User: What surface does this minibinder cover on its target, an ADP-ribosyl cyclase/cyclic ADP-ribose hydrolase from rosids?

Target: MASSSSLKASSSTSNCDGNNYHVFLSFRGEDTRRTFTSHLYANLVARGIHTFRDDEELEKGGDIASNLSRAIEESKIFIIIFSEHYADSKWCLNELVKIIDCMTEKKSVVLPVFYHVEPTDVRNQGGSFEDAFLEHAKDADQEKKKTIETWKNALKTAANLSGYHLQNQ

Starting binder: QSKKSKEEQIIEKTVAFIELRIMMKKVSDLSSEEVSKMLIFFAKKDLLVPFAEMFRKAKNEEEAKKVFELAKAEYEKQ

In silico complex, binder last:
């Protein structure tokens, strides 16, 4: 288990309270783990910028939620990489809600990157975001419908922020 | 160097945004809100990367403060 954590091996003795992240990356691993997100991460680390990469596929089956919540609370800058399958993931959507809460409560900086998706599709749940929400809504009870509205509101808030758009050409 | 992909350009600008925020908070007493306003302005004017490069070349705090004053002066021209 610890072998896959070589990125923090140099700080393993400080694992109790050594997580002072400047930057938190929120992304859909299926879409960008091996491409855009890895390149951004490498560039940030090369500059000595402490960066948390929340990769749900690399997380073990342990208590992921407590580590995530602490990383979000300690981060000063959030980069949200919106991509085709971002909203398919309840993990990503729940994380987004927490990030927007931090922005509102703690004045954290949030920088969206629209990676081959249109900001209007994120804002209004169009395109692949529409498909994702149709799936989330299947047989949804009242609690799930409230959760879906919370997710949609977080997307709208994030899509209205200044950010970068990598357009399809 | 003149043939950077759009993906590479966005990564460069994102890194520059973050570097500038860190350095400006380090060398000034500006609030986080004031720094964010300056960064948004620099992003719109394509000045993030140039100023980040200037901070990278600064060899000490004195030089970094001079870079900050140039960036502040540019912001104040509007």
């Amino acid at each position: 288990m610890a072998s896959s954590s070589s990125l923090k091996a140099s700080s393993s003795t400080s694992n109790c309270d050594g997580n002072n992240y400047h930057v938190f990356l929120s992304f859909r691993g299926e879409d960008t783990r091996r491409t855009f997100t890895s390149h951004l991460y490498a560039n940030l680390v090369a500059r000595g910028i402490h960066t948390f990469r929340d990769d749900e596929e690399l997380e073990k089956g342990g208590d992921i939620a407590s580590n995530l919540s602490r990383a979000i609370e300690e981060s000063k800058i959030f980069i949200i990489i919106f991509s085709e399958h971002y909203a398919d993931s309840k993990w990503c959507l729940n994380e987004l809600v927490k990030i927007i809460d931090c922005m509102t409560e703690k004045k954290s900086v949030v920088l969206p990157v629209f990676y081959h998706v249109e900001p209007t599709d994120v804002r209004n749940q169009g395109g692949s975001f529409e498909d994702a929400f149709l799936e989330h809504a299947k047989d949804a009870d009242q609690e799930k419908k409230k959760t879906i509205e919370t997710w949609k509101n977080a997307l709208k808030t994030a899509a209205n922020l200044s950010g970068y758009h990598l357009q399809n050409q | 160097q003149s043939k950077k992909s759009k993906e590479e350009q966005i990564i460069e600008k994102t890194v520059a945004f973050i570097e500038l925020r860190i350095m400006m908070k380090k060398v000034s007493d500006l609030s986080s809100e004031e720094v964010s306003k300056m960064l948004i302005f620099f992003a719109k004017k394509d000045l993030l990367v140039p100023f980040a490069e200037m901070f990278r070349k600064a060899k000490n705090e004195e030089e970094a403060k001079k870079v900050f004053e140039l960036a502040k002066a540019e912001y104040e021209k509007q």

Expert: It covers a largely hydrophobic patch formed by a target helix and neighbouring strands. The binder's first helix lies across it, with binder E7 near target F36 and binder E19 paired with target R47. Every structure and every gain, loss or tie here is computed rather than measured.

User: What happens with T to V at position 14 and I to F at position 18, both in that first helix?

Expert: The mutant scores far below the starting design. Binder V14 adds target L111 and Y164 to its contact with L40, while binder F18 trades target I49 for L44. Binder E7 loses its hydrogen bond to target Y115. The rigid aromatic ring may be too bulky here, though neither substitution is tested alone.

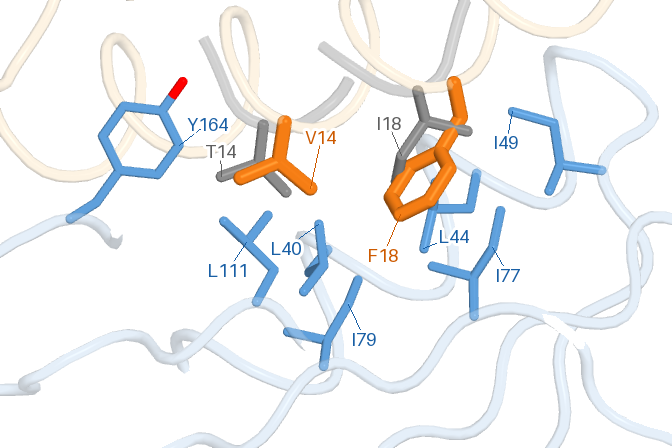
Binder T to V at position 14 and I to F at position 18 near target L40, L44 and I79, with old side chains gray, new ones orange and target residues blue. Here and below, any dashes link polar atoms that lie close in one sampled model; the text goes by what most predictions agree on, which may be fewer bonds.

User: And K to R at position 65, in the fourth helix?

Expert: It ties with the start in silico. The pose shifts, but neither positive side chain makes a lasting contact with the target. The start remains the running best.

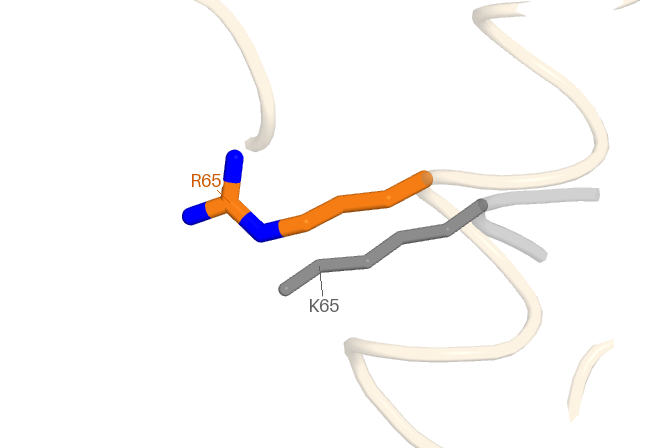
Binder K to R at position 65, with no target residue close enough to draw.

User: What about R to K at position 21 with L to V at position 48?

Expert: The modelled interaction is essentially unchanged, and neither is kept. Binder K21 retains target I77 and V109 and adds Y21. In the binder's third helix, V48 only grazes target Y164, as leucine does. Both substitutions preserve the side chain's general chemistry.

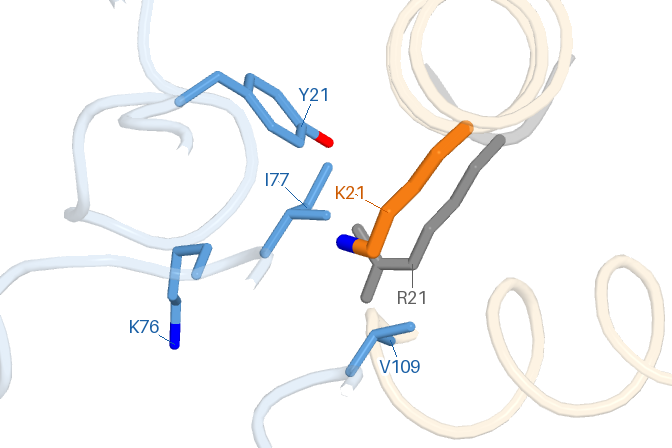
Binder R to K at position 21 beside target Y21, I77 and V109.

User: How do T to I at position 14 and F to Y at position 17 fare?

Expert: This mutant outperforms the start in silico and becomes the running best. The pose shifts, and binder I14 reaches target L111 and Y164 as well as L40. Binder Y17 lightly touches target V109, L111 and Y164, where phenylalanine rests against V109. Replacing a polar threonine plausibly suits this greasy patch, but valine makes the same contacts in a mutant that fares poorly, and the credit belongs to the pair.

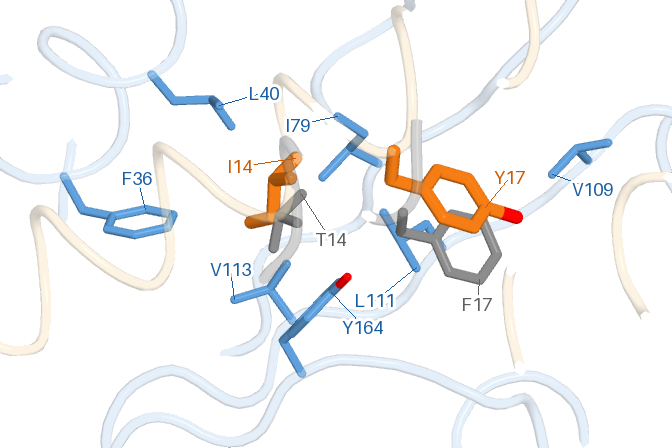
Binder T to I at position 14 and F to Y at position 17 among target L40, V109, L111 and Y164.

User: What of I to K at position 14 with L to V at position 48?

Expert: Together they are predicted to diminish binding sharply. The pose moves, and binder K14 exchanges target L40, L111 and Y164 for V113 alone. Binder V48 loses its faint touch on target Y164. Since that valine is tolerated in an earlier mutant, the likelier cause is a charge placed among hydrophobic side chains.

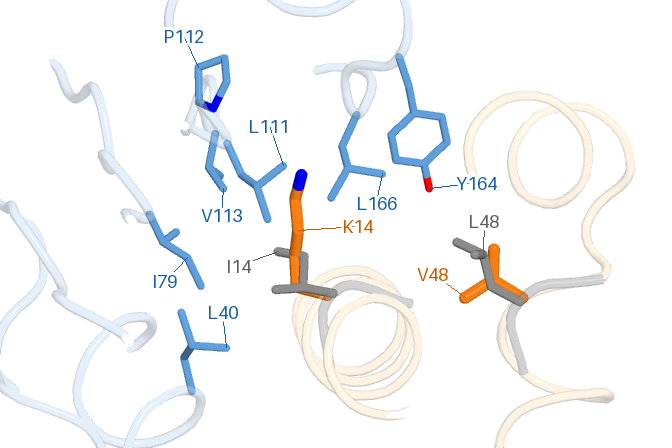
Binder I to K at position 14 and L to V at position 48, with target L40, L111, V113 and Y164.

User: And I to L at position 22 plus L to Q at position 48?

Expert: The mutant scores level with the running best, which stays. Binder L22 sits against target H22 and I49 just as its isomer does. Binder Q48 skims target Y164 like the leucine, suggesting that this marginal position tolerates polarity.

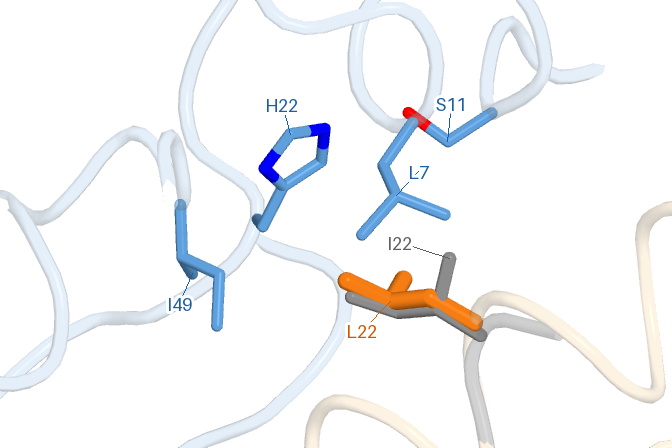
Binder I to L at position 22 beside target H22 and I49.

User: What do I to M at position 18 and E to N at position 19 do?

Expert: The modelled interaction gets weaker. Binder M18 keeps target L44, I77 and I79 but loses V23 and I49. Neutral binder N19 cannot form the glutamate's salt bridge to target R47, and only brushes R47 and I49. Either change could be responsible.

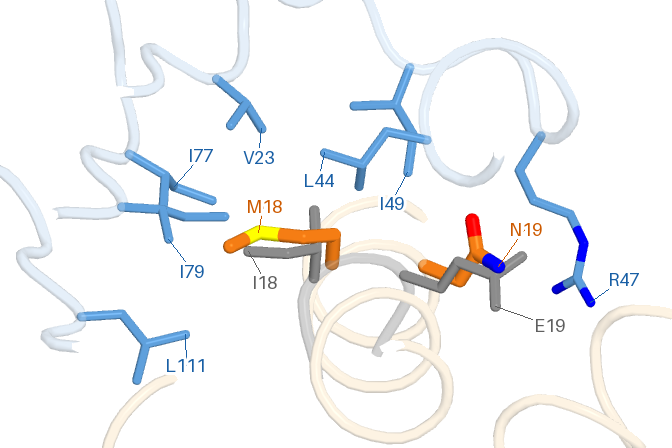
Binder I to M at position 18 and E to N at position 19 near target L44, R47, I49 and I77.

User: How about I to A at position 18?

Expert: It is predicted to boost binding and is carried forward. Binder A18 only grazes target V23, L44, I49 and I77, where isoleucine presses on those and I79. Its neighbours gain, however: binder I14 reaches target I79, binder V15 meets target R47, and binder Y17 meets target I77. Binder E7 loses its bond to target Y115, and binder R21 leaves target V109. A small side chain may let the helix settle better, which fits the phenylalanine and methionine results.

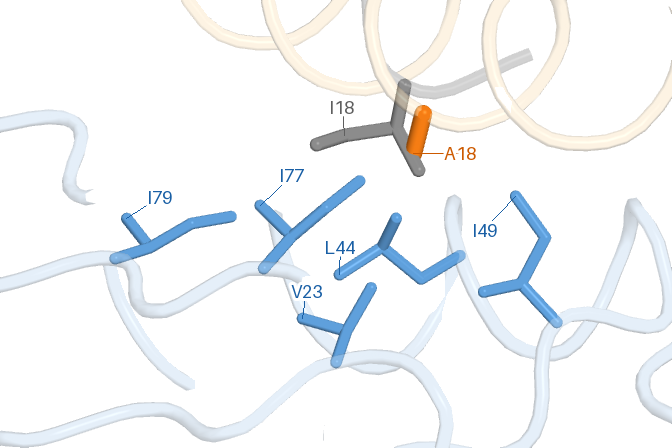
Binder I to A at position 18 facing target V23, L44, I49, I77 and I79.

User: What about E to V at position 7 with S to F at position 36?

Expert: The pair underperforms the running best in silico. Binder V7 still lies against target F36 and L166 but cannot make the hydrogen bond that glutamate now forms with target H39. In the second helix, binder F36 contacts target V109 more fully than serine, while binder Y17 loses target I77. The missing hydrogen bond may contribute.

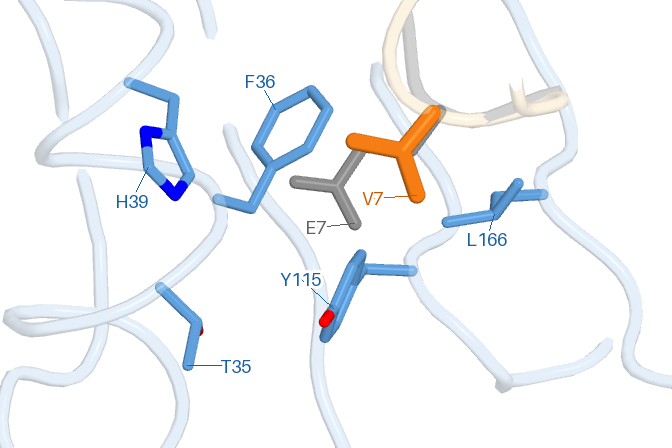
Binder E to V at position 7 near target F36, H39 and L166.

User: And A to D at position 18 with E to R at position 61?

Expert: This mutant is far less likely to bind, by the model. It adopts a different pose, with binder D18 leaving alanine's hydrophobic neighbours and just brushing target H22. Binder position 61, in the fourth helix, has no lasting target contact either way. The cost of burying a carboxylate probably drives the rearrangement.

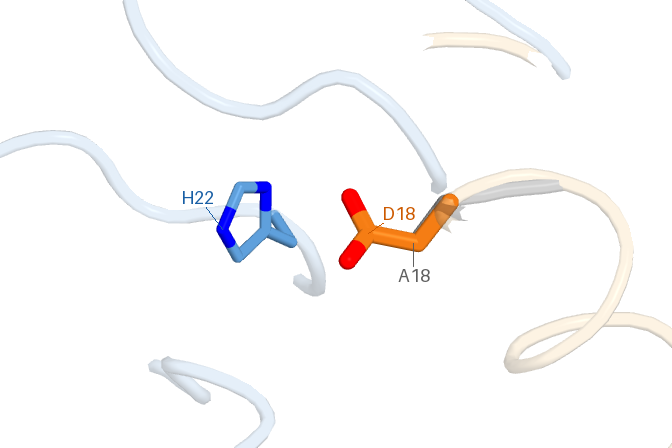
Binder A to D at position 18 near target H22, with the previous binder superimposed on the mutant's pose.

User: How do E to Q at position 7 and E to P at position 19 compare?

Expert: They score below the running best. Binder Q7 keeps target F36 and L166 but loses the hydrogen bond to H39. Binder P19 gives up the salt bridge to target R47, and proline can also distort a helix. New contacts from binder E33 and S36 to target K107 apparently fail to compensate.

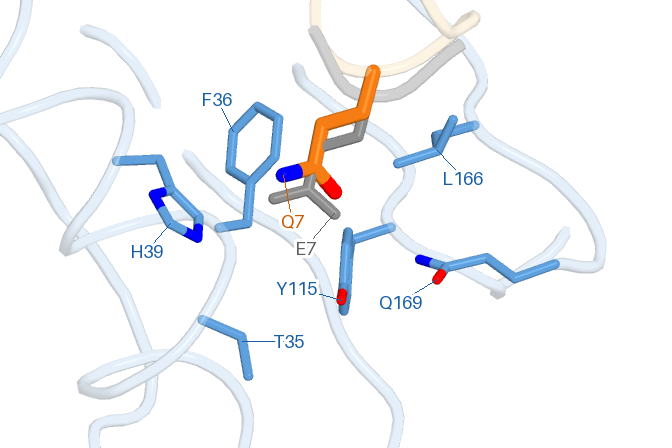
Binder E to Q at position 7 beside target F36, H39 and L166.

User: What happens with I to L at position 14 and R to K at position 21?

Expert: Predicted binding holds steady, so neither is adopted. Binder L14 adds target L111 and V113 to L40, I79 and Y164. Binder K21 keeps target I77 but loses arginine's contact with K76 and hydrogen bond to H22. Leucine seems an acceptable hydrophobic alternative, although a gain and a loss could be cancelling.

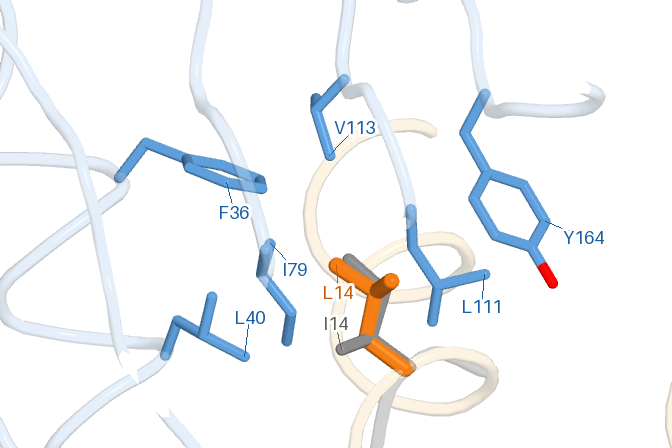
Binder I to L at position 14 among target L40, I79, L111, V113 and Y164.

User: And K to F at position 13 with K to L at position 59?

Expert: The modelled interaction gets much weaker. Binder K13 rests against target Y164, whereas F13 finds no stable partner. The pose shifts, binder I14 also loses target Y164, and binder E7 loses its bond to target H39. Binder position 59 lies in a loop without steady target contact. Lysine's flexible chain may fit beside the tyrosine better than a ring does.

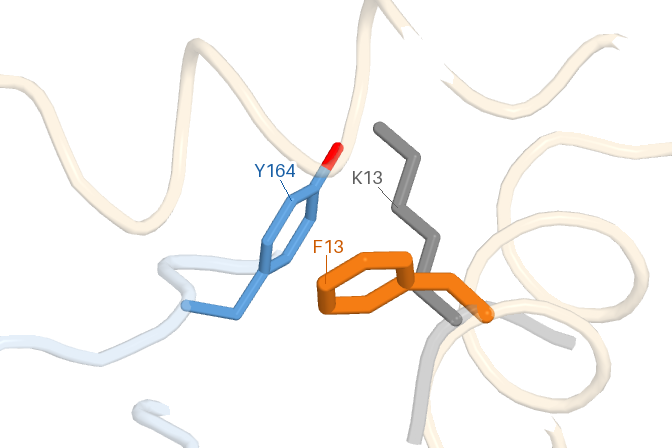
Binder K to F at position 13 beside target Y164.

User: What of E to F at position 19 with M to D at position 23?

Expert: By the model, the mutant is less likely to bind. Binder F19 merely skims target R47 and I49, with no salt bridge. Binder position 23 makes no steady target contact with either residue. Asparagine, proline and phenylalanine at position 19 all accompany a decline, which points to the charge pair, though each comes with another substitution.

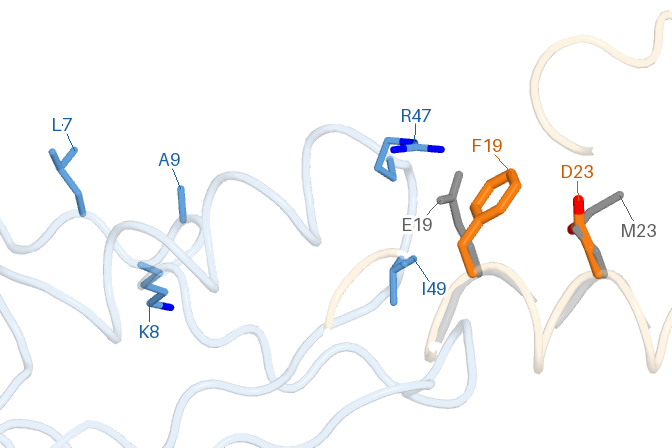
Binder E to F at position 19 and M to D at position 23, with target R47 and I49.

User: How does I to D at position 40 fare?

Expert: It neither outperforms nor underperforms in silico, and is not kept. This second-helix position has no stable target contact before or after, which may explain why a charge is tolerated. Elsewhere, binder Y17 loses target I77 and V109, while binder R21 trades target K76 for V109.

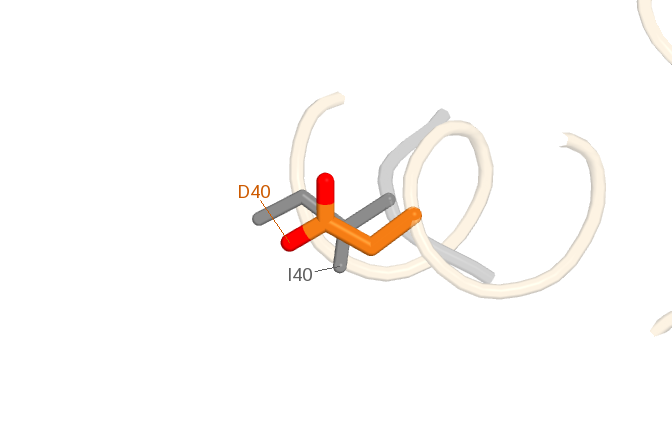
Binder I to D at position 40, with no target residue near enough to show.

User: What about S to K at position 36 and A to M at position 43?

Expert: The mutant scores above the running best and replaces it. Binder K36 lies against target V109, which serine only grazes. Binder M43 reaches target L111, S162, G163 and Y164, where alanine has no steady contact. Longer side chains appear to bring the second helix into the interface. Methionine adds more contact, but neither substitution is isolated.

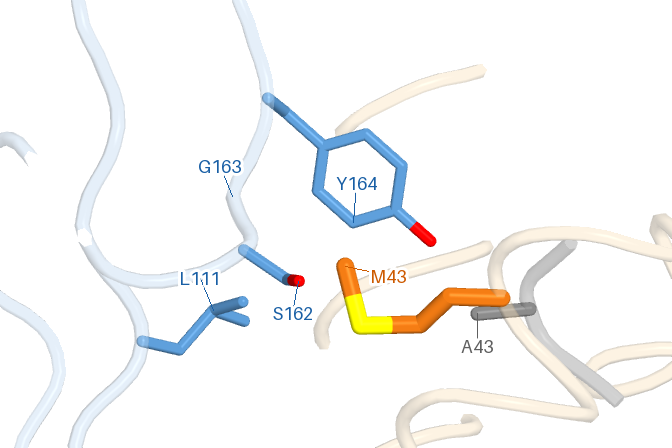
Binder A to M at position 43 against target L111, S162, G163 and Y164.

User: And K to E at position 6?

Expert: The modelled interaction stays about the same, and lysine remains. Both residues, near the start of the first helix, touch target L166. That contact probably uses the side chain's carbon atoms, so the sign of the charge matters little.

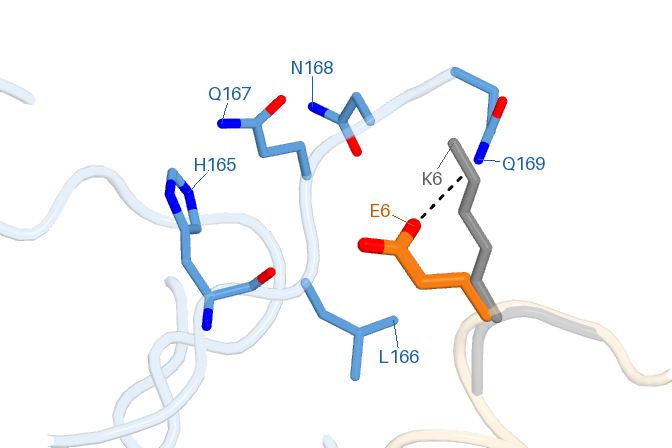
Binder K to E at position 6 near target L166.

User: What do V to A at position 15 and Y to D at position 17 do?

Expert: The mutant underperforms in silico by a wide margin. Binder A15 keeps valine's partners, target N43, L44 and R47. Binder D17 hydrogen-bonds to target Y164 but abandons the ring's contacts with I77, V109 and L111. The pose shifts, separating binder K36 from target V109 and binder K13 from target Y164. Losing aromatic cover over the hydrophobic strands is the likelier cause.

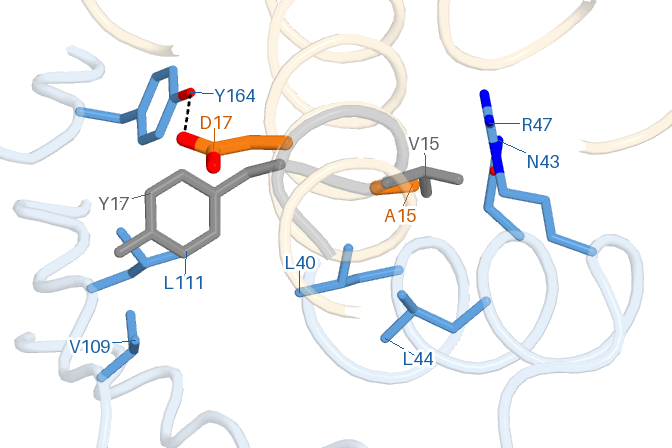
Binder V to A at position 15 and Y to D at position 17 near target L44, R47, V109, L111 and Y164.

User: Which design comes out best overall?

Expert: The one carrying T to I at position 14, F to Y at position 17, I to A at position 18, S to K at position 36 and A to M at position 43. It scores far above the start, with a confidently predicted interface.

Final binder: QSKKSKEEQIIEKIVAYAELRIMMKKVSDLSSEEVKKMLIFFMKKDLLVPFAEMFRKAKNEEEAKKVFELAKAEYEKQ

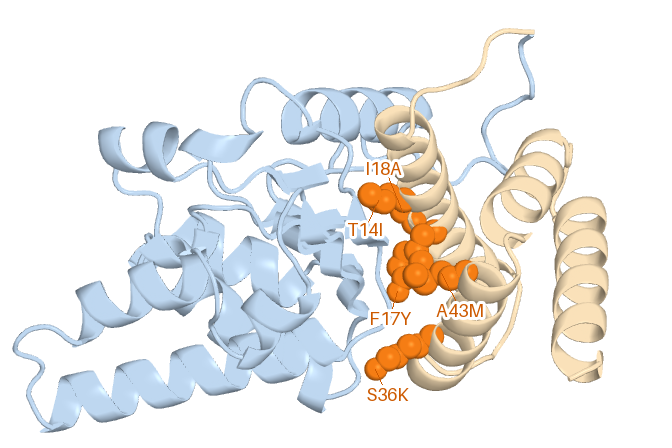
The final complex, with the target pale blue, the binder pale orange and side chains that differ from the start as orange spheres.

User: So what does this target want from a binder?

Expert: The predictions favor a helix with a hydrophobic face: isoleucine or leucine at binder position 14 against target L40, I79 and L111, an aromatic ring at binder position 17 over target V109, and a small, nonpolar alanine at binder position 18. Binder I10, I11, V15 and I22 complete that face. Around it, they favor keeping binder E7 near target H39, binder K13 against target Y164 and binder E19 paired with target R47. Long side chains on the second helix, binder K36 and M43 together, extend the interface to target V109 and the stretch from S162 to Y164.

They disfavor charges at binder positions 14, 17 and 18, bulk at 18, a ring at 13 and removal of either interface glutamate, although most of that evidence comes from paired substitutions. Binder positions 6, 48 and 65 appear more forgiving.